Client: How does an antibody grip a site on a LisH domain-containing protein from Tritrichomonadida where acidic, basic and aromatic side chains crowd together across helices and loops?

The target sequence is: MEFLTGFIQSTQQSVVDGAQELAEEKNIKQKIFNEAQEYAQLIANHIKNPDSKPPPEFPPLPLDTDNDLIEYYFVLDFLESIGLKFSPTIFRYETQRTNEFVDRAFIRDSLNLRSYDKTPLLVQLIEEIRKSQEK

The starting antibody Fv is: VH: EVQLLESGGGLVQPGGSLRLSCAASGFTSSDKVLAWVRQAPGKGLEWVSLLRVKFDQIYYADSVKGRFTISRDNSKNTLFLQMNRLRVEDTAVYFCVRRSYIHGRSNFLWGRGTLVTVSS VL: DIQMTQSPSTLSASVGDRVTMTCRASQTINNELAWYQQKPGKAPKLLIYQASRLHSGIPSRFSGSGSGTEFTLTISSLQPDDVATYYCQQDPHPYTFGLGTKVEIK

Co-folded model of the target and the binder:
């Protein structure tokens, strides 16, 4: 609650500073907070009950290049590797890639990392960087 | 839309040589792995040689190391297999295989195969 | 090298039957397994990649499952067109194949 309110207030405060005497300041901040909370509730409900009202659609994230896919898979692999329950699913929804999975074979063929090893992709990348620096 | 066409097979005596070619039509640039796979008559599939395109890493099955050489000519979109010191057990249909990723989806594209017969 | 053990070697079933065949890897390959269908005189045709992903244009009666070392290909309702030999292939390098499962109709 406080961190979300703080972020919204920070952004809003810079915009509102020029309108100093508006009694509506509290009303605008409250509207933004209510919308964010309502959206978060829709996401949570839909995750628990896929038949429930879906959250509003986001623009699809364009994944047009190999580098775009690599970045996407690294983030998704990281979220899954640290054991988060909801973040991987929410990440797929917000990017409109609900059927996406970490394609480790694509990473192997693109970056020469190990695909059948369960070691997280970011850990493997750090290992390779460290090896190259030790030479 | 893309087709792989193997050529260069035929009858050869033990100890002889053949050069197989695999040309693509309707090409895309998303190829990551190029390979040769063979199938002896009535037998299963056996990989022969593999080239990882981006890293120029080449692998051979133990049964062909030192005798077979994989290479490519990117300007003509052609994969080659030079086969030297051929043995009777090299008799097989040889397939060209291409591993690609199109819109993130994995694909293995196989040619029709070319028959190599090694006999006296 | 990773060894792939496929069973059964031959499978006979009636049209409409649910058919299953298995593939076992000598060490974990996570989900990096492909299934192929091959008819006599033809090149292998990709059915399933990454253990369970149906390749474009393949009928939905085909499905794959498994991870680690144990994998299964299932045909939910066998059709005459499904008479073929089926191969599994591990995807880590170098590729290796199972010896195949020949599917026949009684």
């Amino acid at each position: 609650m406080e961190f979300l309110t703080g972020f919204i207030q920070s952004t809003q405060q810079s915009v509102v500073d020029g309108a100093q005497e508006l009694a509506e300041e509290k009303n605008i901040k409250q509207k933004i907070f209510n919308e964010a909370q309502e959206y978060a509730q829709l996401i949570a409900n839909h995750i628990k009950n896929p038949d429930s009202k879906p959250p509003p659609e986001f623009p699809p994230l364009p994944l047009d290049t190999d580098n775009d896919l690599i970045e996407y898979y690294f983030v998704l692999d990281f979220l899954e590797s640290i054991g988060l329950k909801f973040s991987p699913t929410i990440f797929r929804y917000e990017t409109q890639r609900t059927n996406e999975f970490v394609d480790r074979a694509f990473i192997r063929d693109s970056l020469n990392l190990r695909s059948y090893d369960k070691t997280p992709l970011l850990v493997q990348l750090i290992e390779e960087i460290r090896k190259s620096q030790e030479k | 839309e893309v087709q792989l066409l193997e050529s260069g097979g035929g009858l050869v005596q033990p100890g002889g040589s053949l050069r197989l070619s695999c040309a693509a039509s309707g090409f895309t640039s998303s190829d990551k792995v190029l390979a040769w796979v063979r199938q002896a008559p009535g037998k299963g599939l056996e990989w022969v040689s593999l080239l990882r395109v981006k890293f120029d890493q080449i692998y051979y099955a133990d049964s062909v190391k030192g005798r077979f050489t994989i290479s490519r000519d990117n300007s003509k979109n052609t994969l080659f297999l030079q086969m030297n010191r051929l043995r009777v057990e090299d008799t097989a249909v040889y397939f060209c295989v291409r591993r690609s990723y199109i819109h993130g989806r994995s694909n293995f594209l196989w040619g029709r195969g070319t028959l190599v017969t090694v006999s006296s | 090298d990773i060894q792939m053990t496929q069973s059964p070697s031959t499978l006979s079933a009636s049209v409409g039957d649910r058919v299953t065949m298995t593939c076992r890897a000598s060490q974990t390959i996570n989900n990096e397994l492909a299934w192929y269908q091959q008819k006599p005189g033809k090149a292998p045709k990709l059915l399933i990649y990454q253990a369970s992903r149906l390749h474009s244009g393949i009928p939905s009666r085909f499905s794959g499952s498994g991870s680690g070392t144990e994998f299964t290909l299932t045909i939910s309702s066998l059709q005459p067109d499904d008479v073929a030999t089926y191969y599994c292939q591990q995807d880590p390098h170098p590729y290796t194949f199972g010896l195949g499962t020949k599917v026949e109709i009684k």

Consultant: It must accommodate both charges while covering the nonpolar surfaces between them. Every structure and outcome here is computed, by comparing modelled interfaces, rather than measured. Binder residues carry HC or LC for heavy or light chain, and unmarked residues are the target's. Numbering is sequential along each chain.

Client: The first step pairs HC K54D in CDR-H2 with LC Q50Y in CDR-L2. What happens?

Consultant: The pair is predicted to be beneficial and becomes the working design. LC Gln50 touches Phe101 and hydrogen-bonds to Asp103, whereas LC Tyr50 lies against Phe101, Asp103 and Ala105. HC Asp54 loses the lysine's bond to the Ser110 backbone and only grazes Asp109, which HC Phe55 now contacts. Broader aromatic coverage may outweigh the lost bonds, though neither swap is isolated.

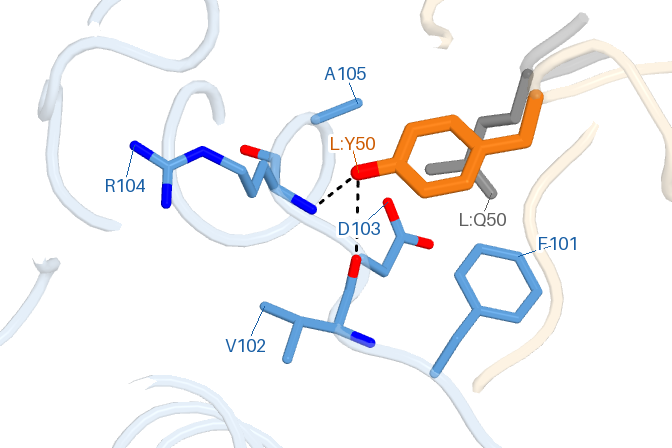
LC Q50Y beside Phe101, Asp103 and Ala105, with the old side chain gray, the new one orange and target residues blue. Here and below, any dashes link polar atoms that lie close in one sampled model; the description keeps to bonds found in a majority of the models.

Client: What about HC S29D in CDR-H1, with LC D91Y and LC P92I in CDR-L3?

Consultant: This is predicted to be beneficial, and all three carry forward. LC Tyr91 gives up the aspartate's salt bridge to Arg108, but has a backbone hydrogen bond to it and rests on Ala105. LC Ile92 covers Tyr116 as the proline does, and HC Asp29 hardly reaches Asp66. Elsewhere, HC Lys32 gains Phe106, LC Tyr49 gains Phe101, and HC Arg99 no longer sits near Arg108. Added packing and less repulsion plausibly offset the losses, which include HC Tyr101's bond to the Ala105 backbone.

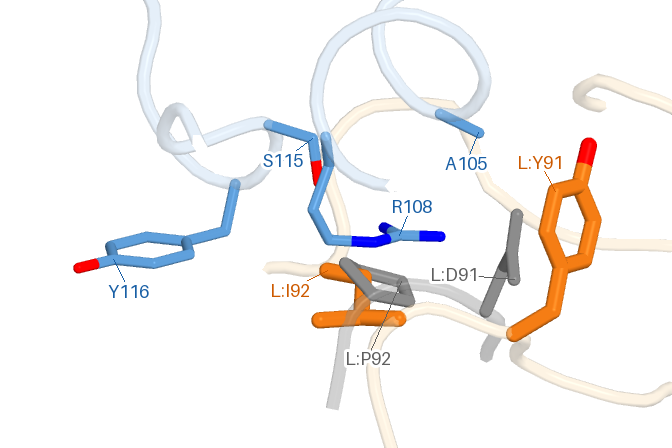
LC D91Y and LC P92I with Ala105, Arg108 and Tyr116.

Client: And two serines, HC K32S in CDR-H1 and HC D54S?

Consultant: They are predicted to be deleterious, so the working design stands. Both hydrogen-bond to Asp109, but HC Lys32's salt bridge to Asp66 and contact with Phe106 disappear. HC Arg52 also trades its bonds to the Arg108 backbone and Asn112 for an Asp109 salt bridge. Serine probably cannot replace the lysine's reach and charge.

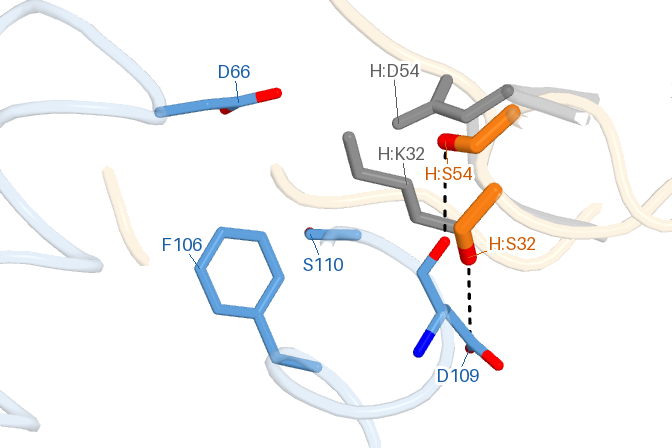
HC K32S and HC D54S with Asp66, Phe106 and Asp109.

Client: How do HC H103N in CDR-H3 and LC Y91D fare?

Consultant: They are predicted to be strongly deleterious and are dropped. No reliable binding arrangement emerges, so the new contacts are unknown. HC His103 has no stable target contact, making the loss of LC Tyr91's ring on Ala105 the likelier cause, although a change in loop shape could contribute.

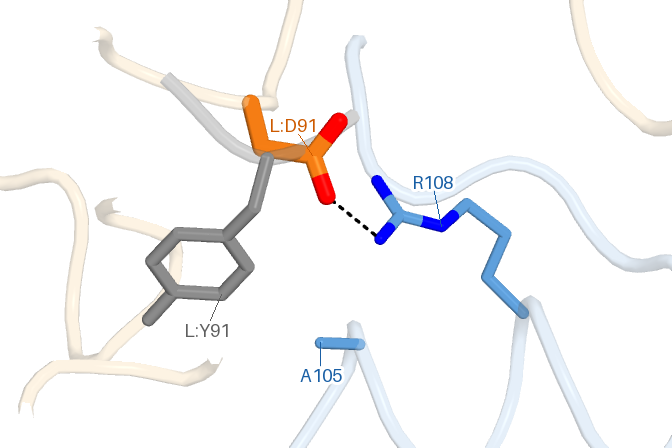
LC Y91D with Ala105 and Arg108.

Client: Suppose we combine HC D54L, HC R99K and LC I92R?

Consultant: That is predicted to be deleterious and is not kept. HC Leu54 meets Ser110, Leu111 and Asn112, where the aspartate makes little contact. LC Arg92 keeps Tyr116 and adds a backbone bond to Arg108, while HC Lys99 in CDR-H3 stays peripheral. However, HC Phe55 loses Leu111, and HC Arg52 again exchanges its hydrogen bonds for the Asp109 salt bridge. New contacts may be displacing more useful ones.

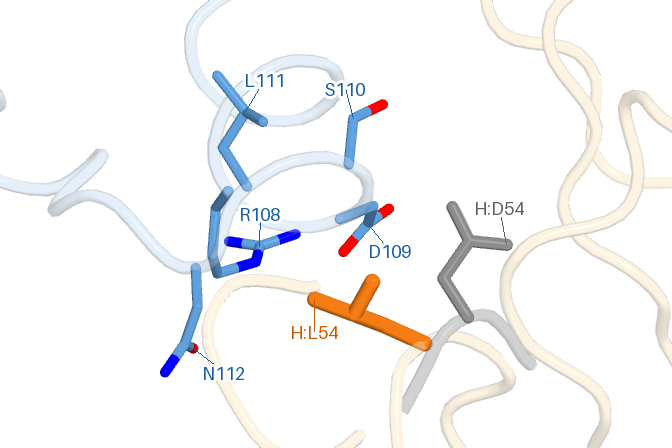
HC D54L with Ser110, Leu111 and Asn112.

Client: What comes of HC K32S with LC E32Y in CDR-L1 and LC I92L?

Consultant: The set is predicted to be strongly deleterious and is discarded, with no dependable placement on the target. In the working design, LC Glu32 pairs with Arg108, hydrogen-bonds to Ser115 and touches Ala105. Removing that charge along with HC Lys32's probably matters more than the conservative swap beside Tyr116.

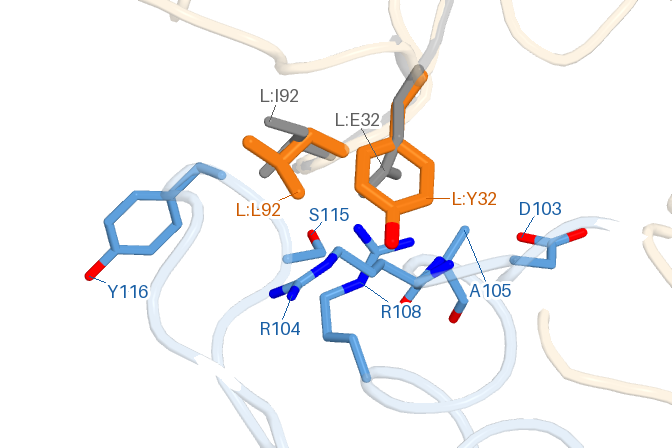
LC E32Y and LC I92L, overlaid on the earlier pose, with Arg108, Ser115 and Tyr116.

Client: And HC R52T, LC T28S and LC Y91M?

Consultant: These are predicted to be strongly deleterious, leaving the pose uncertain and the working design unchanged. Threonine likely cannot span the Arg108 backbone and Asn112 as HC Arg52 does, and methionine replaces the ring against Ala105. LC Thr28 only brushes Tyr116, so it is a weaker suspect.

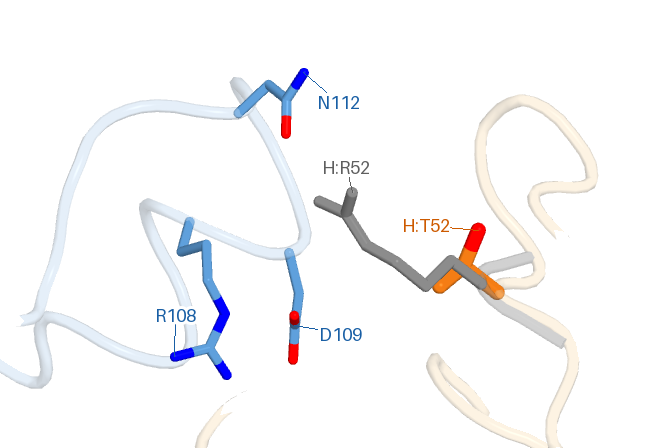
HC R52T, overlaid on the earlier pose, with Arg108, Asp109 and Asn112.

Client: What about HC R52V, HC F55Y and HC Y101L?

Consultant: This step is predicted to be strongly deleterious and is set aside, without a trustworthy structure. Valine cannot make HC Arg52's side-chain bonds. Tyrosine adds a hydroxyl where HC Phe55 covers Ser110 through Asn112, and leucine removes the CDR-H3 ring lying on Phe106. Any of these could be responsible.

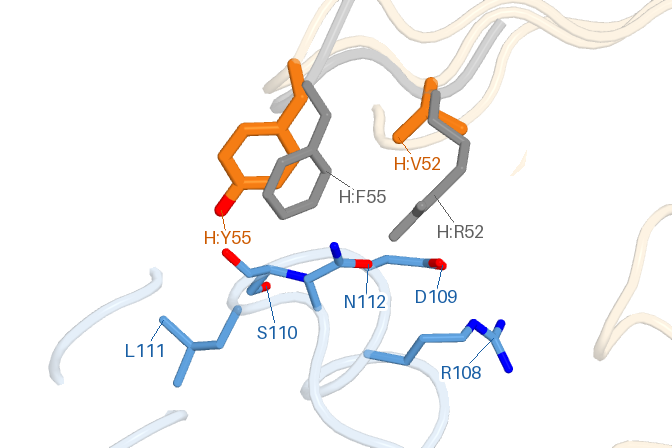
HC F55Y and HC R52V, overlaid on the earlier pose, with Arg108 through Asn112.

Client: How about HC G104I, LC T28I and LC E32A?

Consultant: Together they are predicted to be strongly deleterious, and none is retained. The complex is unresolved, but alanine cannot reproduce LC Glu32's polar links to Arg108 and Ser115. The other positions only skim Leu69 and Tyr116, though replacing a glycine could also strain CDR-H3.

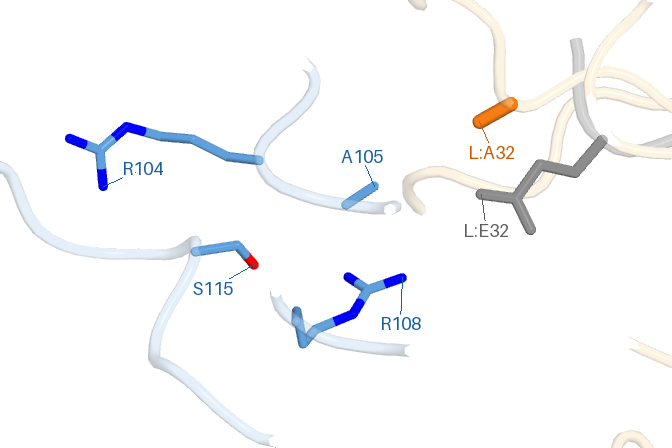
LC E32A with Ala105, Arg108 and Ser115.

Client: Take HC K32V with LC Y50F and LC R53N in CDR-L2. What follows?

Consultant: The combination is predicted to be strongly deleterious and is dropped, with no settled pose. In the working design, LC Tyr50 hydrogen-bonds to the backbone of Val102 and Arg104, while LC Arg53 bonds to the Asn99 backbone and leans on Phe101. The swaps put all that at risk and remove the charge facing Asp66.

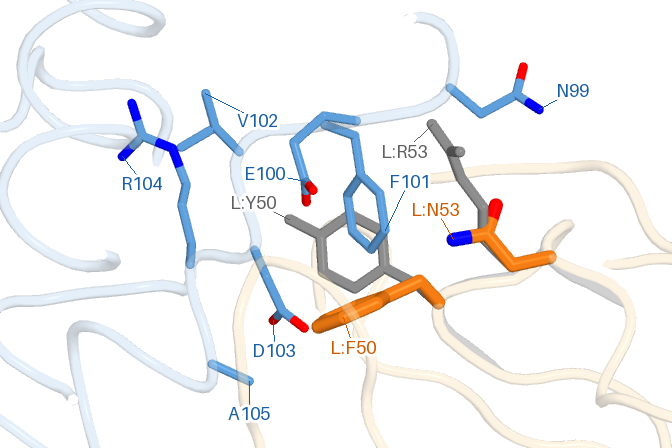
LC Y50F and LC R53N, overlaid on the earlier pose, with Asn99 through Ala105.

Client: And HC K32N with LC Y50F?

Consultant: Again the result is predicted to be strongly deleterious, and it is not kept. The placement stays unreliable even with LC Arg53 intact. Losing the lysine, the tyrosine's hydroxyl or both appears sufficient, but their shares cannot be separated.

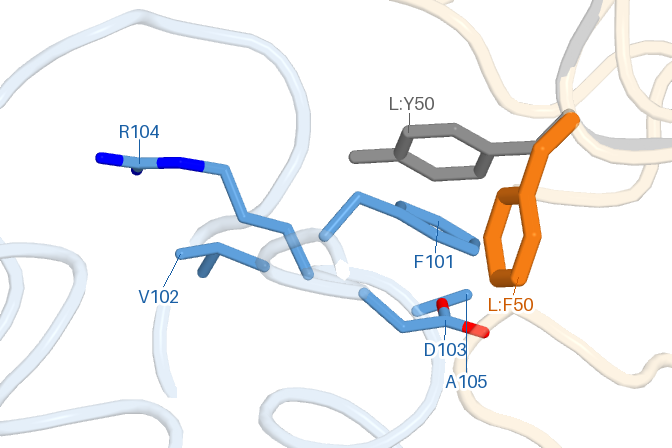
LC Y50F, overlaid on the earlier pose, with Phe101, Val102 and Arg104.

Client: What do HC R52T, LC N30G and LC E32Y do?

Consultant: They are predicted to be strongly deleterious and are rejected, with new contacts undetermined. Both HC Arg52 and LC Glu32 hold Arg108, one by its backbone and one by its charge, so that grip probably fails. Glycine also removes LC Asn30's side chain from beside Ser115 and Tyr116.

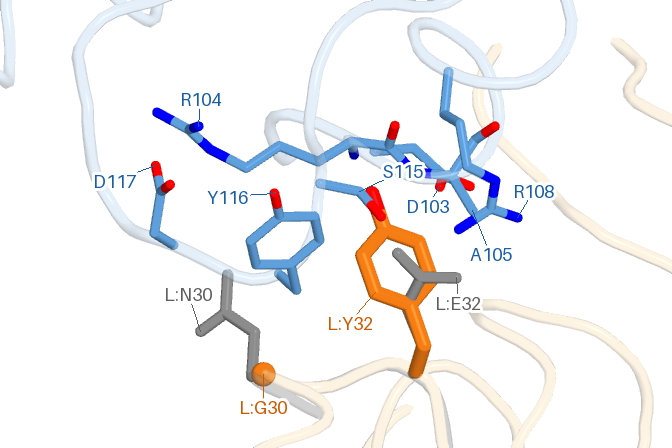
LC E32Y and LC N30G, overlaid on the earlier pose, with Arg108, Ser115 and Tyr116.

Client: What is the effect of HC F55V plus LC Y50L?

Consultant: It is predicted to be strongly deleterious, so both rings stay. HC Val55 keeps Asn112 but loses Ser110 and Leu111. LC Leu50 keeps only Asp103, giving up Phe101 and the backbone bonds. LC Tyr49 also leaves Phe101 and HC Arg52 loses its Arg108 bond, although LC Ile92 gains one. Smaller hydrophobic groups seem unable to cover these surfaces.

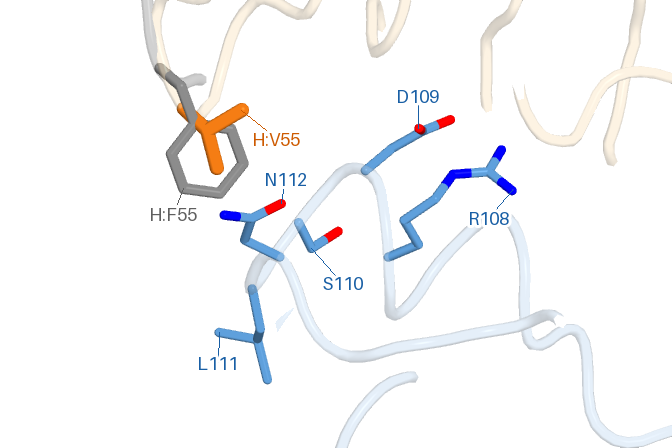
HC F55V with Ser110, Leu111 and Asn112.

Client: And LC E32R with LC Y50F?

Consultant: That pair is predicted to be strongly deleterious and is discarded, lacking a credible pose. Arginine puts a positive charge where glutamate pairs with Arg108, so repulsion is a reasonable inference. The missing hydroxyl may add to the cost.

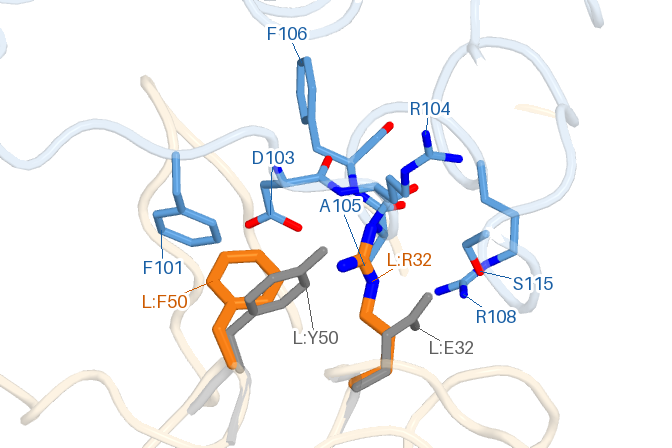
LC E32R and LC Y50F, overlaid on the earlier pose, with Phe101, Arg108 and Ser115.

Client: How does HC S106W in CDR-H3 go with LC I92R?

Consultant: This is predicted to be strongly deleterious and is not adopted, and its geometry is uncertain. HC Ser106 just reaches Asp103, and tryptophan may not fit there. LC Arg92 still contacts Tyr116 in an earlier, less damaging step, which points tentatively to the tryptophan.

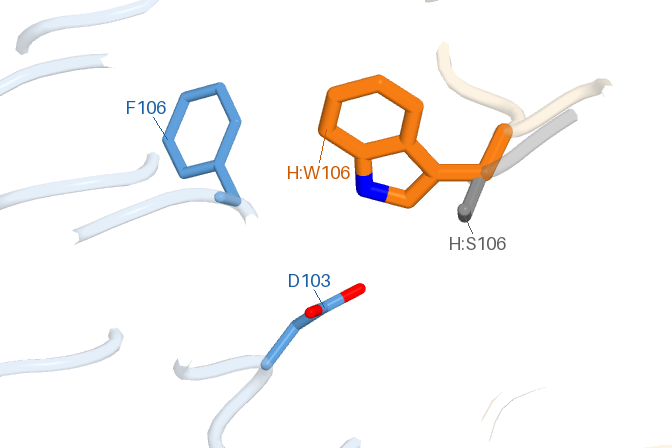
HC S106W, overlaid on the earlier pose, with Asp103 and Phe106.

Client: What about HC L34M, LC N30M and LC P94L?

Consultant: The trio is predicted to be beneficial and joins the working design. LC Met30 in CDR-L1 gives up the asparagine's bond to the Ser115 backbone but extends from Tyr116 to Asp117 and Lys118. HC Arg52 adds the Asp109 salt bridge, this time keeping its hydrogen bonds. HC Phe55 gains Asp109, and LC Ile92 gains a backbone bond to Arg108. The other two positions make no lasting contact before or after, but could help by shaping their loops.

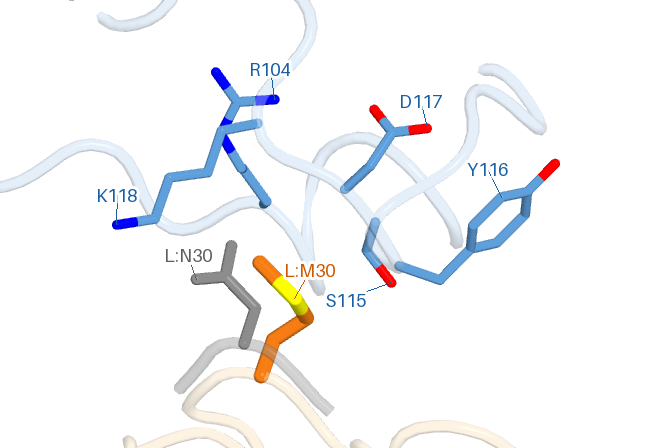
LC N30M with Tyr116, Asp117 and Lys118.

Client: And HC K32R, HC F55D and LC Y50K?

Consultant: They are predicted to be strongly deleterious and are dropped, with no clear binding arrangement. Arginine preserves the charge facing Asp66, but the rings over Asp109 through Asn112 and over Phe101 become charged groups. Lost packing and an acid beside Asp109 are plausible causes.

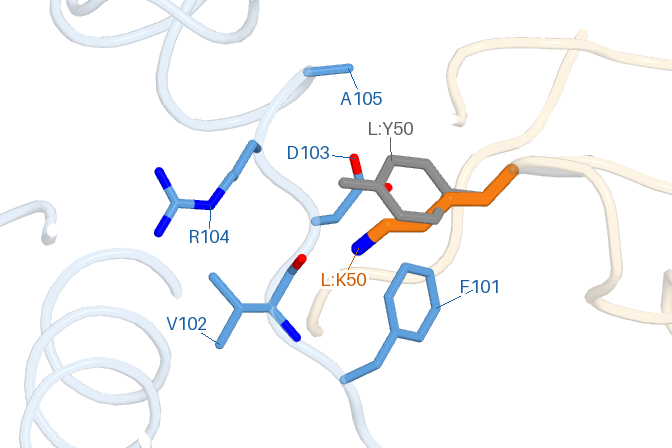
LC Y50K, overlaid on the earlier pose, with Phe101 through Ala105.

Client: Which design comes out best?

Consultant: The one carrying HC S29D, HC L34M, HC K54D, LC N30M, LC Q50Y, LC D91Y, LC P92I and LC P94L. It is predicted to be far better than the start, with a confidently modelled interface.

Its sequence is: VH: EVQLLESGGGLVQPGGSLRLSCAASGFTDSDKVMAWVRQAPGKGLEWVSLLRVDFDQIYYADSVKGRFTISRDNSKNTLFLQMNRLRVEDTAVYFCVRRSYIHGRSNFLWGRGTLVTVSS VL: DIQMTQSPSTLSASVGDRVTMTCRASQTIMNELAWYQQKPGKAPKLLIYYASRLHSGIPSRFSGSGSGTEFTLTISSLQPDDVATYYCQQYIHLYTFGLGTKVEIK

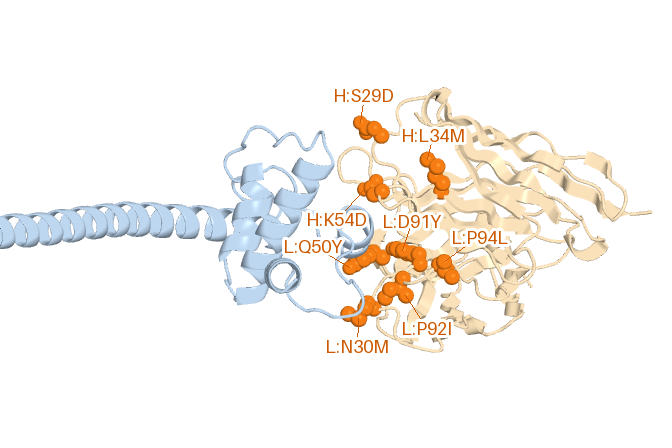
The whole final complex, with the target pale blue, the binder pale orange and side chains that differ from the start as orange spheres.

Client: So what does this target want from a binder?

Consultant: The predictions favor matched charges: HC Lys32 for Asp66, LC Glu32 for Arg108, HC Arg99 for Asp103, and HC Arg52 reaching Asp109, Asn112 and the Arg108 backbone. Around these they favor rings, with HC Phe55 over Asp109 through Asn112, HC Tyr101 on Phe106, LC Tyr91 on Ala105, and LC Tyr49 and LC Tyr50 joining LC Arg53 on Phe101. Nonpolar LC Met30 and LC Ile92 suit the Tyr116 loop.

The swaps come in groups, so individual roles remain inferences. Still, the predictions argue against neutralizing or reversing the charges facing Asp66 and Arg108, shortening HC Arg52, replacing the rings with small or charged groups, or adding contacts at a neighbor's expense.